Nanobody mutations against L-ribulose-5-phosphate 3-epimerase UlaE

Target, UlaE from Bacillota: MNSLGIYEKALPKTDSWQQRLQQAHDLGFNFLELSIDESDERLARLDWTKAQRAEVRDASWQTGVRLHTLMLSGHRRYPLGTADLAIREKSLEMLYKAIDLAGDLGIRNIQLAGYDVYYEPKTVTSREYFIENLKRGVAYAAAKEVMLDIETMDDPFLNALTKI

Starting nanobody, numbered sequentially rather than by an antibody scheme: QVQLQESGGGLVQPGGSLRLSCAASGFTVGDYNMSWVRQAPGEGREWVSFINRFIGDTYYADSVKGRFTIARDNVKNTLYLLMDSLKSDDTAVYYCAKVEFRMGQEPKYYWGQGTQVTVSS

Predicted starting complex, target first:
């Protein structure tokens, strides 16, 4: 019998991971996709303590709903390709922290969108910064046994990178 | 009680070299994000270089890339900025910073007192 998964934003909002995962279970889902988006609330999950991460793992175990994937869209706000050095450094730390969180939660797959910048003009330089930082992220993720799945765009340069 | 003390600034001719040092106490430099930031007279602070706590990736502002090198020595607990091919535009007070990025919150910065670099013929 194949697994059925749900993106966490499709569930009613709740204050507890036990309740959130129980709702997914009661609706017949086997796994949940965790979201790290632009919001301060979801971004703050990247700074969860070990105890907070253990609580989430315990809830997953008790409900039988796996945390299978992590959707990382916070790079809309803090893009890997931005010309702003301080924001670009924060964007790489966001990626590294997402890889650490995935590893801590037993998540083997992080989904990224393939944009170098989102709210600012794309340039040759923004693509160069993005590629440079993405290569660093790939190396870090490999050391943690986490896969980065990059959503391909209609961009021949980016498509060539993601075929690695 | 995080403390950062910069040194190694001074007067240098264009094309010259300097090494800035930042002695740290109250924490280990290798465990934290570290940065060099400069402030020219009458201007705001400009990020110069960064070294992250994860795998030690280094970053440089385009204005200094290829000329400056950030490095750290965990034994001496010291951050360095090696500056080559200095230009008059590099004249500034240089600050060392410990940077704690907090996702969903503003970053927390711990600043040194700065060291003056003057590039003049």
């Amino acid at each position: 019998m194949n697994s059925l998964g749900i993106y966490e934003k499709a569930l009613p909002k709740t204050d507890s991971w036990q309740q959130r995962l129980q709702q997914a279970h009661d609706l017949g889902f086997n796994f949940l996709e965790l979201s790290i988006d632009e919001s301060d609330e979801r971004l703050a999950r990247l700074d969860w303590t070990k105890a907070q991460r253990a609580e989430v793992r315990d809830a997953s175990w008790q409900t039988g709903v796996r945390l299978h994937t992590l959707m990382l869209s916070g790079h809309r706000r803090y893009p890997l390709g931005t010309a702003d050095l301080a924001i670009r450094e924060k964007s790489l730390e966001m990626l590294y922290k997402a890889i650490d969180l995935a590893g801590d939660l037993g998540i083997r797959n992080i989904q990224l969108a393939g944009y170098d910048v989102y709210y600012e003009p794309k340039t040759v330089t923004s693509r160069e910064y993005f590629i440079e930082n993405l290569k660093r992220g790939v190396a870090y993720a490999a050391a943690k046994e986490v896969m980065l799945d990059i959503e391909t765009m209609d961009d021949p340069f980016l498509n060539a990178l993601t075929k690695i | 009680q995080v403390q950062l003390q910069e040194s190694g600034g001074g007067l240098v001719q264009p094309g010259g070299s300097l090494r800035l040092s930042c002695a740290a106490s109250g924490f280990t430099v290798g465990d934290y994000n570290m940065s060099w930031v400069r402030q020219a007279p009458g201007e705001g602070r400009e990020w110069v270089s960064f070294i992250n706590r994860f795998i030690g990736d280094t970053y440089y502002a385009d204005s200094v890339k290829g000329r400056f090198t950030i490095a750290r020595d965990n034994v001496k607990n010291t951050l360095y900025l090696l500056m080559d091919s200095l230009k008059s535009d590099d004249t500034a007070v240089y600050y060392c910073a410990k940077v704690e990025f907090r996702m969903g919150q503003e970053p927390k910065y711990y600043w040194g007192q700065g060291t003056q670099v003057t590039v003049s013929s």

Every structure and binding outcome described here is predicted by computation, not measured.

1. Problem: With the starting nanobody as the reference, what does leucine in place of Asp57 in CDR2 do? Solution: Computed binding goes down sharply. Asp57 forms a salt bridge with target Arg136 and a hydrogen bond with target Tyr96. Leucine's side chain can make neither, a likely cause, though the mutant cannot be placed reliably on the target.

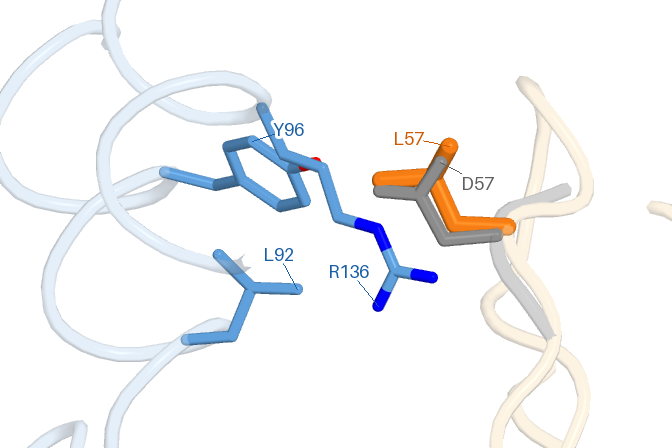
Leucine (orange) in place of Asp57 (gray), overlaid on the reference pose, with target Leu92, Tyr96 and Arg136 in blue. Throughout, dashed lines are the polar contacts of just the one model drawn; the text goes by what most predictions agree on, which may be fewer bonds.

2. Problem: What about tyrosine in place of Phe54 in CDR2, with alanine in place of Gly104 in CDR3? Solution: Predicted binding is stronger, and this mutant becomes the reference. Tyr54 keeps the ring's packing against target Glu93, Tyr96 and Tyr140 and adds a hydrogen bond to Glu93. Ala104 rests on target Asp40 and Ala44, where glycine made little contact. Either mutation, or both, may be responsible.

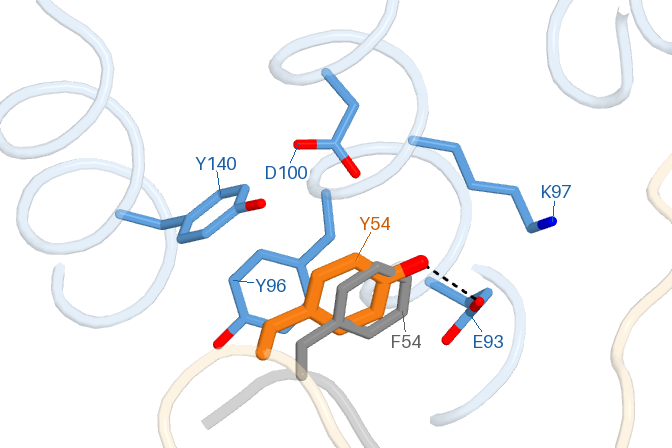
Tyrosine in place of Phe54, with target Glu93, Tyr96 and Tyr140.

3. Problem: How do serines in place of Asn33 in CDR1 and Asp57 fare? Solution: Predicted binding is far weaker. The reference's bonds from Asn33 to target Glu93, and from Asp57 to target Tyr96 and Arg136, may be beyond serine's reach. No reliable pose emerges, and the two effects cannot be separated.

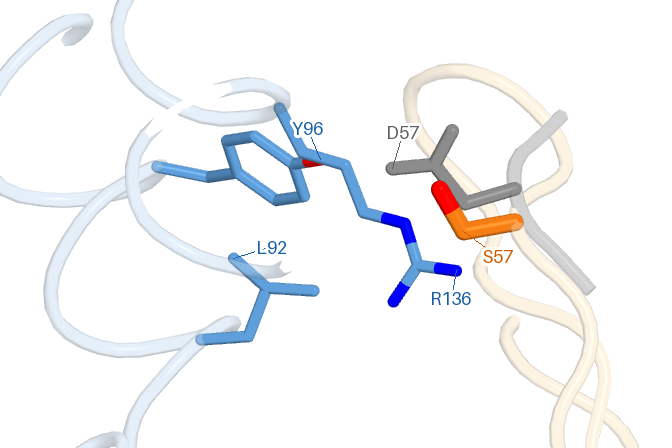
Serine in place of Asp57, with target Leu92, Tyr96 and Arg136.

4. Problem: What happens with methionine in place of Asp57? Solution: Computed binding goes down steeply. Methionine still lies against target Arg136 but lacks the salt bridge and the hydrogen bond to target Tyr96, suggesting that packing alone is insufficient here.

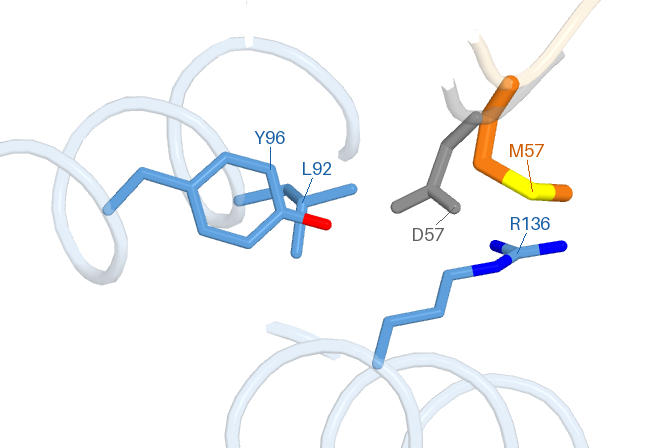
Methionine in place of Asp57, with target Leu92, Tyr96 and Arg136.

5. Problem: What does histidine in place of Phe101 in CDR3 do? Solution: Computed binding goes up, giving a new reference. Histidine preserves the packing on target Glu93 and the backbone hydrogen bond to target Lys97. It gives up packing on target Lys90 but hydrogen-bonds to Glu93, so a polar ring may better suit this charged patch.

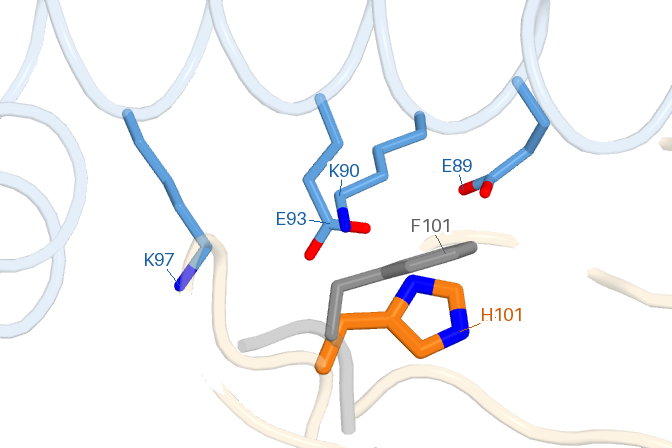
Histidine in place of Phe101, with target Glu89, Lys90, Glu93 and Lys97.

6. Problem: And lysine in place of Arg102, next along CDR3? Solution: Predicted binding is about the same, so the reference keeps arginine. Arginine only grazes target Asp47 and Lys90, while lysine leans on Asp47. Both are positive, which may explain the tolerance.

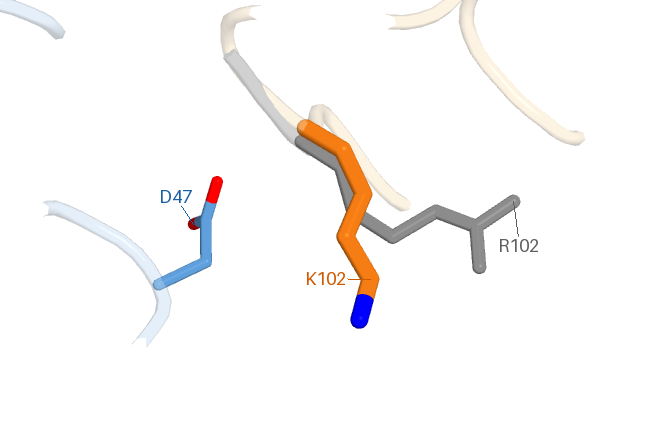
Lysine in place of Arg102, with target Asp47.

7. Problem: How does asparagine in place of His101 compare? Solution: Computed binding is essentially unchanged, and His101 stays. Asparagine retains the contacts with target Glu93 and Lys97 and adds a hydrogen bond to target Glu89. A polar group apparently serves here even without a ring.

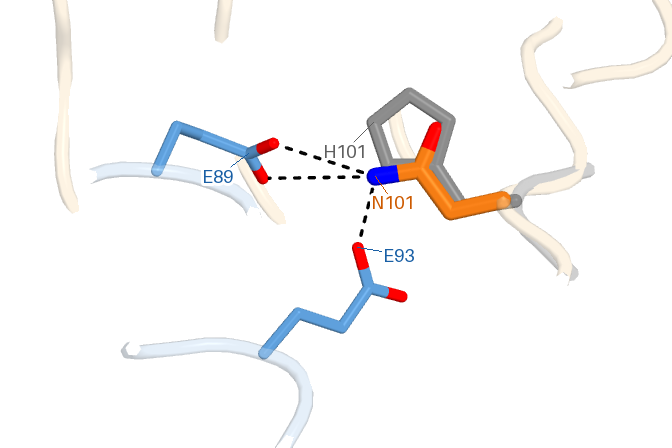
Asparagine in place of His101, with target Glu89 and Glu93.

8. Problem: What follows from asparagine in place of Tyr59 in CDR2? Solution: Predicted binding is stronger, and the mutation joins the reference. Tyrosine lay against target Leu85 and Glu89, whereas asparagine hydrogen-bonds to target Arg88 and Arg136. The smaller residue may also let its neighbours settle, since binder Phe50 gains contact with target Leu85 and Leu92, and binder Trp47 with target Ala86.

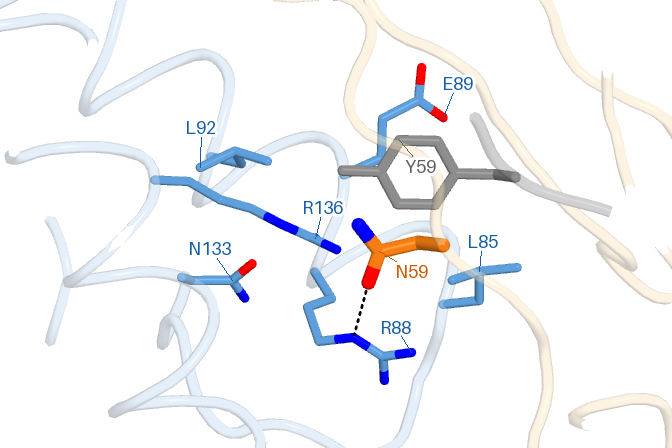
Asparagine in place of Tyr59, with target Leu85, Arg88, Glu89 and Arg136.

9. Problem: What does isoleucine in place of Asp57 do? Solution: Predicted binding is much weaker. Isoleucine touches target Arg136 but can neither pair with its charge nor hydrogen-bond to target Tyr96, which probably accounts for the loss.

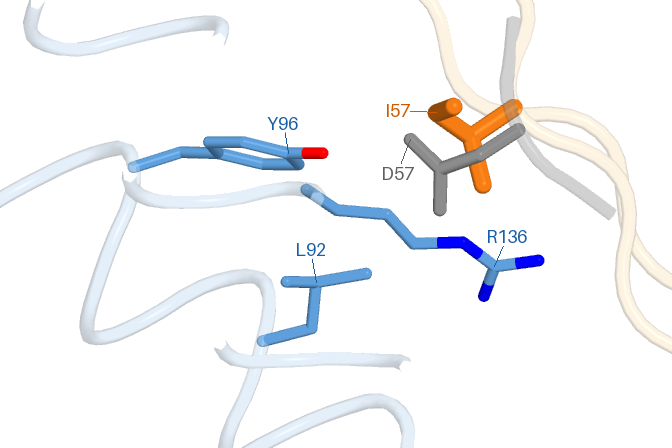
Isoleucine in place of Asp57, with target Leu92, Tyr96 and Arg136.

10. Problem: How does histidine in place of Phe50 in CDR2 fare? Solution: Computed binding goes down. Phenylalanine sits against target Leu85, Glu89 and Leu92, while histidine only brushes Glu89. The two leucines probably favor the more hydrophobic ring.

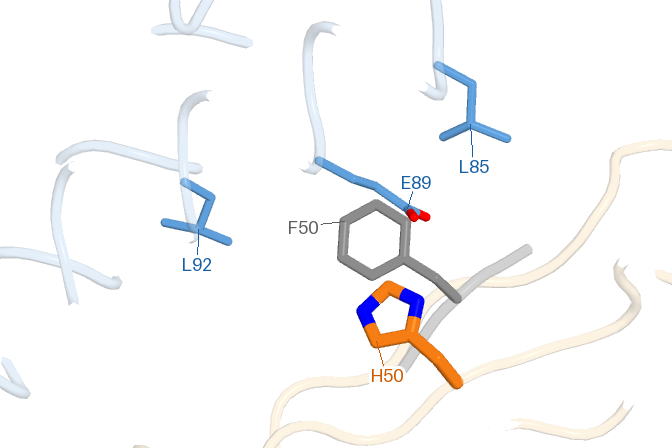
Histidine in place of Phe50, with target Leu85, Glu89 and Leu92.

11. Problem: What about aspartate in place of Asn33? Solution: Computed binding goes down a long way. Asparagine hydrogen-bonds to target Glu89 and Glu93. Aspartate has a similar shape but loses those bonds and brings a negative charge near Glu93. The pose shifts, plausibly through repulsion.

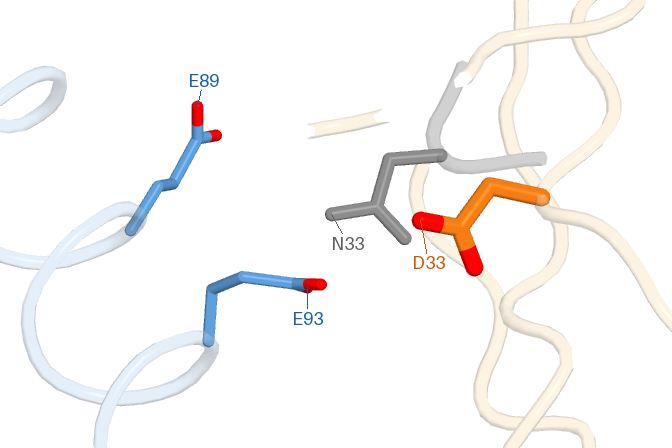
Aspartate in place of Asn33, with target Glu89 and Glu93.

12. Problem: What is the effect of aspartate in place of Met103 in CDR3? Solution: Predicted binding is far weaker. Methionine nestles among target Leu43, Leu46, Lys90, Glu93, Met94 and Lys97. Aspartate keeps a backbone hydrogen bond to target Asp47 but loses that packing and sits near Asp47's like charge. Both changes probably contribute.

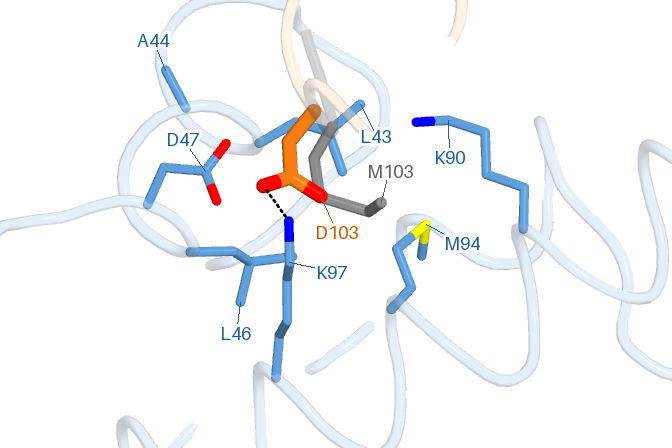
Aspartate in place of Met103, with target Leu43, Leu46, Asp47 and Met94.

13. Problem: What happens with serine in place of Asp57 and tyrosine in place of Asn59? Solution: The pair sends computed binding down sharply. Ser57 makes no lasting contact, forfeiting aspartate's bonds to target Tyr96 and Arg136. Tyr59 hydrogen-bonds to Arg136 but no longer to target Arg88. Earlier mutants suggest a cost at both positions, though their shares are unknown.

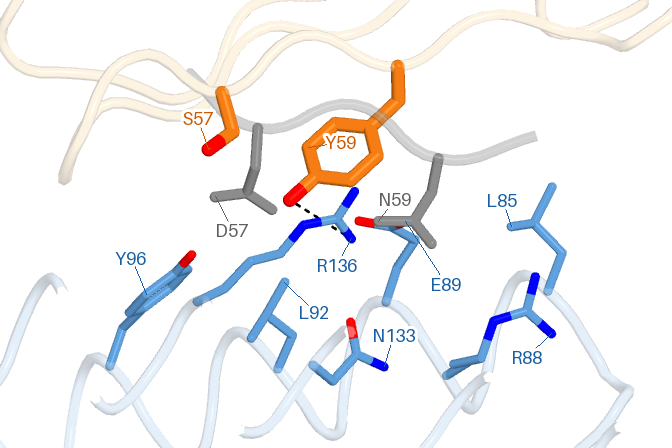
Serine in place of Asp57 and tyrosine in place of Asn59, with target Arg88, Tyr96 and Arg136.

14. Problem: What does glycine in place of Tyr54 do? Solution: Predicted binding is weaker. Without a side chain, the position loses its hydrogen bond to target Glu93 and its packing on target Glu93, Tyr96 and Tyr140. New contacts elsewhere apparently fail to compensate.

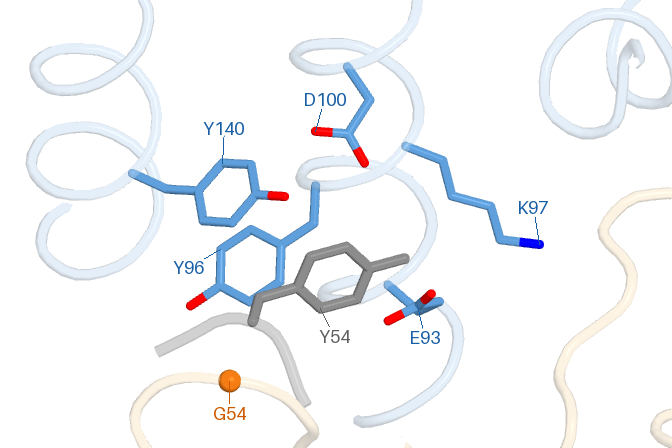
Glycine in place of Tyr54, with target Glu93, Tyr96 and Tyr140.

15. Problem: And alanine in place of Tyr54? Solution: Computed binding goes down here too. Alanine still meets target Tyr96 and Tyr140 but falls short of target Glu93, suggesting that tyrosine's reach and bulk matter.

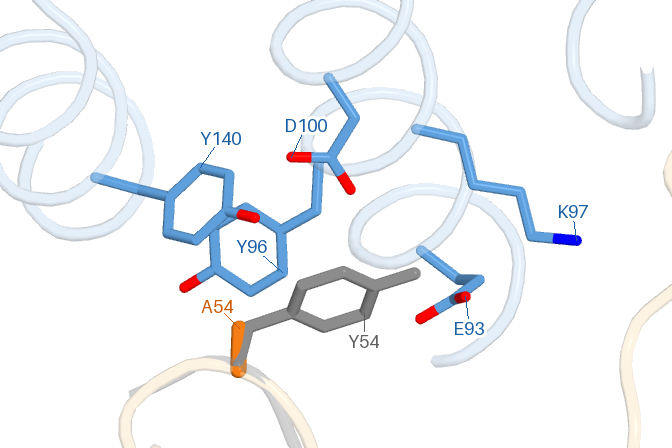
Alanine in place of Tyr54, with target Glu93, Tyr96 and Tyr140.

16. Problem: How does arginine in place of Ser35 in CDR1 combine with asparagine in place of Tyr54? Solution: Predicted binding is much weaker. Arg35 forms a salt bridge with target Glu89, which serine scarcely reached. Asn54 hydrogen-bonds to target Tyr140 but loses target Glu93 and Tyr96, and binder Phe50 leaves target Leu85 and Leu92. The lost packing may outweigh the new bonds, but neither mutation can be blamed alone.

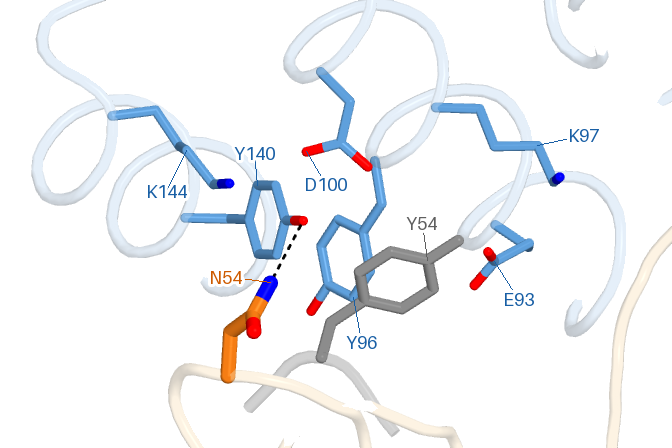
Asparagine in place of Tyr54, with target Glu93, Tyr96 and Tyr140.

17. Problem: What about histidine in place of Ser35, with aspartate in place of Asn52 in CDR2? Solution: Computed binding goes down. Both original residues make only slight contact, whereas His35 hydrogen-bonds to target Glu89 and Asp52 to target Tyr96. However, binder Ile55 and Asp57 lose their contacts with Tyr96. Asp52 may compete for that residue, though the paired mutations leave the cause uncertain.

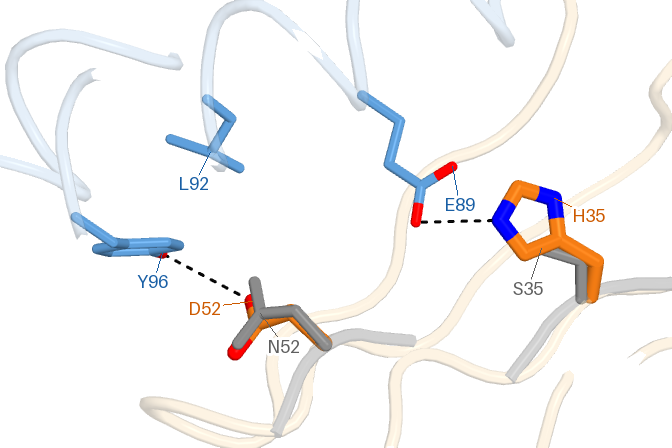
Histidine in place of Ser35 and aspartate in place of Asn52, with target Glu89, Leu92 and Tyr96.

The best design is mutant 8, which carries Tyr54, Asn59, His101 and Ala104. Its predicted binding is far stronger than the starting nanobody's, and its interface is modelled with confidence.

Its sequence: QVQLQESGGGLVQPGGSLRLSCAASGFTVGDYNMSWVRQAPGEGREWVSFINRYIGDTNYADSVKGRFTIARDNVKNTLYLLMDSLKSDDTAVYYCAKVEHRMAQEPKYYWGQGTQVTVSS

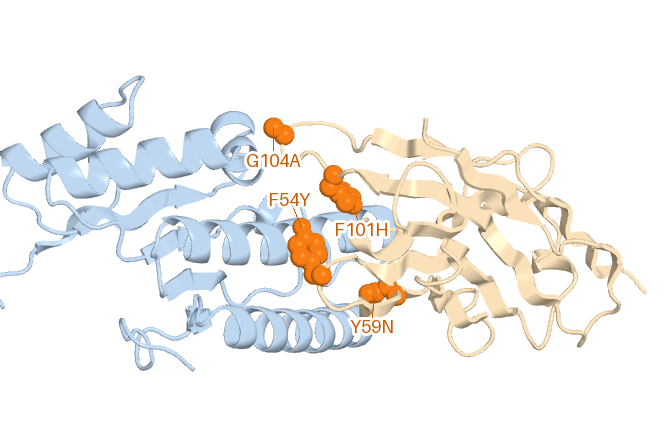
The whole final complex, with the target pale blue, the binder pale orange and side chains that differ from the start as orange spheres.

On this largely helical surface, the predictions favor a binder that combines well-matched polar groups with hydrophobic packing. Binder Asp57 pairs with target Arg136 and Tyr96, and every mutant lacking it has far weaker predicted binding. Nearby, Asn59 suits target Arg88 and Arg136. Target Glu89 and Glu93 favor hydrogen-bond donors on the binder: Asn33, histidine or asparagine at 101, and Tyr54, whose ring also meets target Tyr96 and Tyr140. Hydrophobic packing comes from binder Phe50 against target Leu85 and Leu92, and binder Met103 among target Leu43, Leu46 and Met94. Binder position 102 accepts arginine or lysine, while Ala104 adds contact but is never tested alone.

The predictions argue against removing the binder's negative charge at 57, putting aspartate at 33 or 103 beside the target's acidic residues, shrinking Tyr54, or making the ring at 50 polar. They also suggest that extra bonds from 35 or 52 do not pay when established contacts are lost along the way.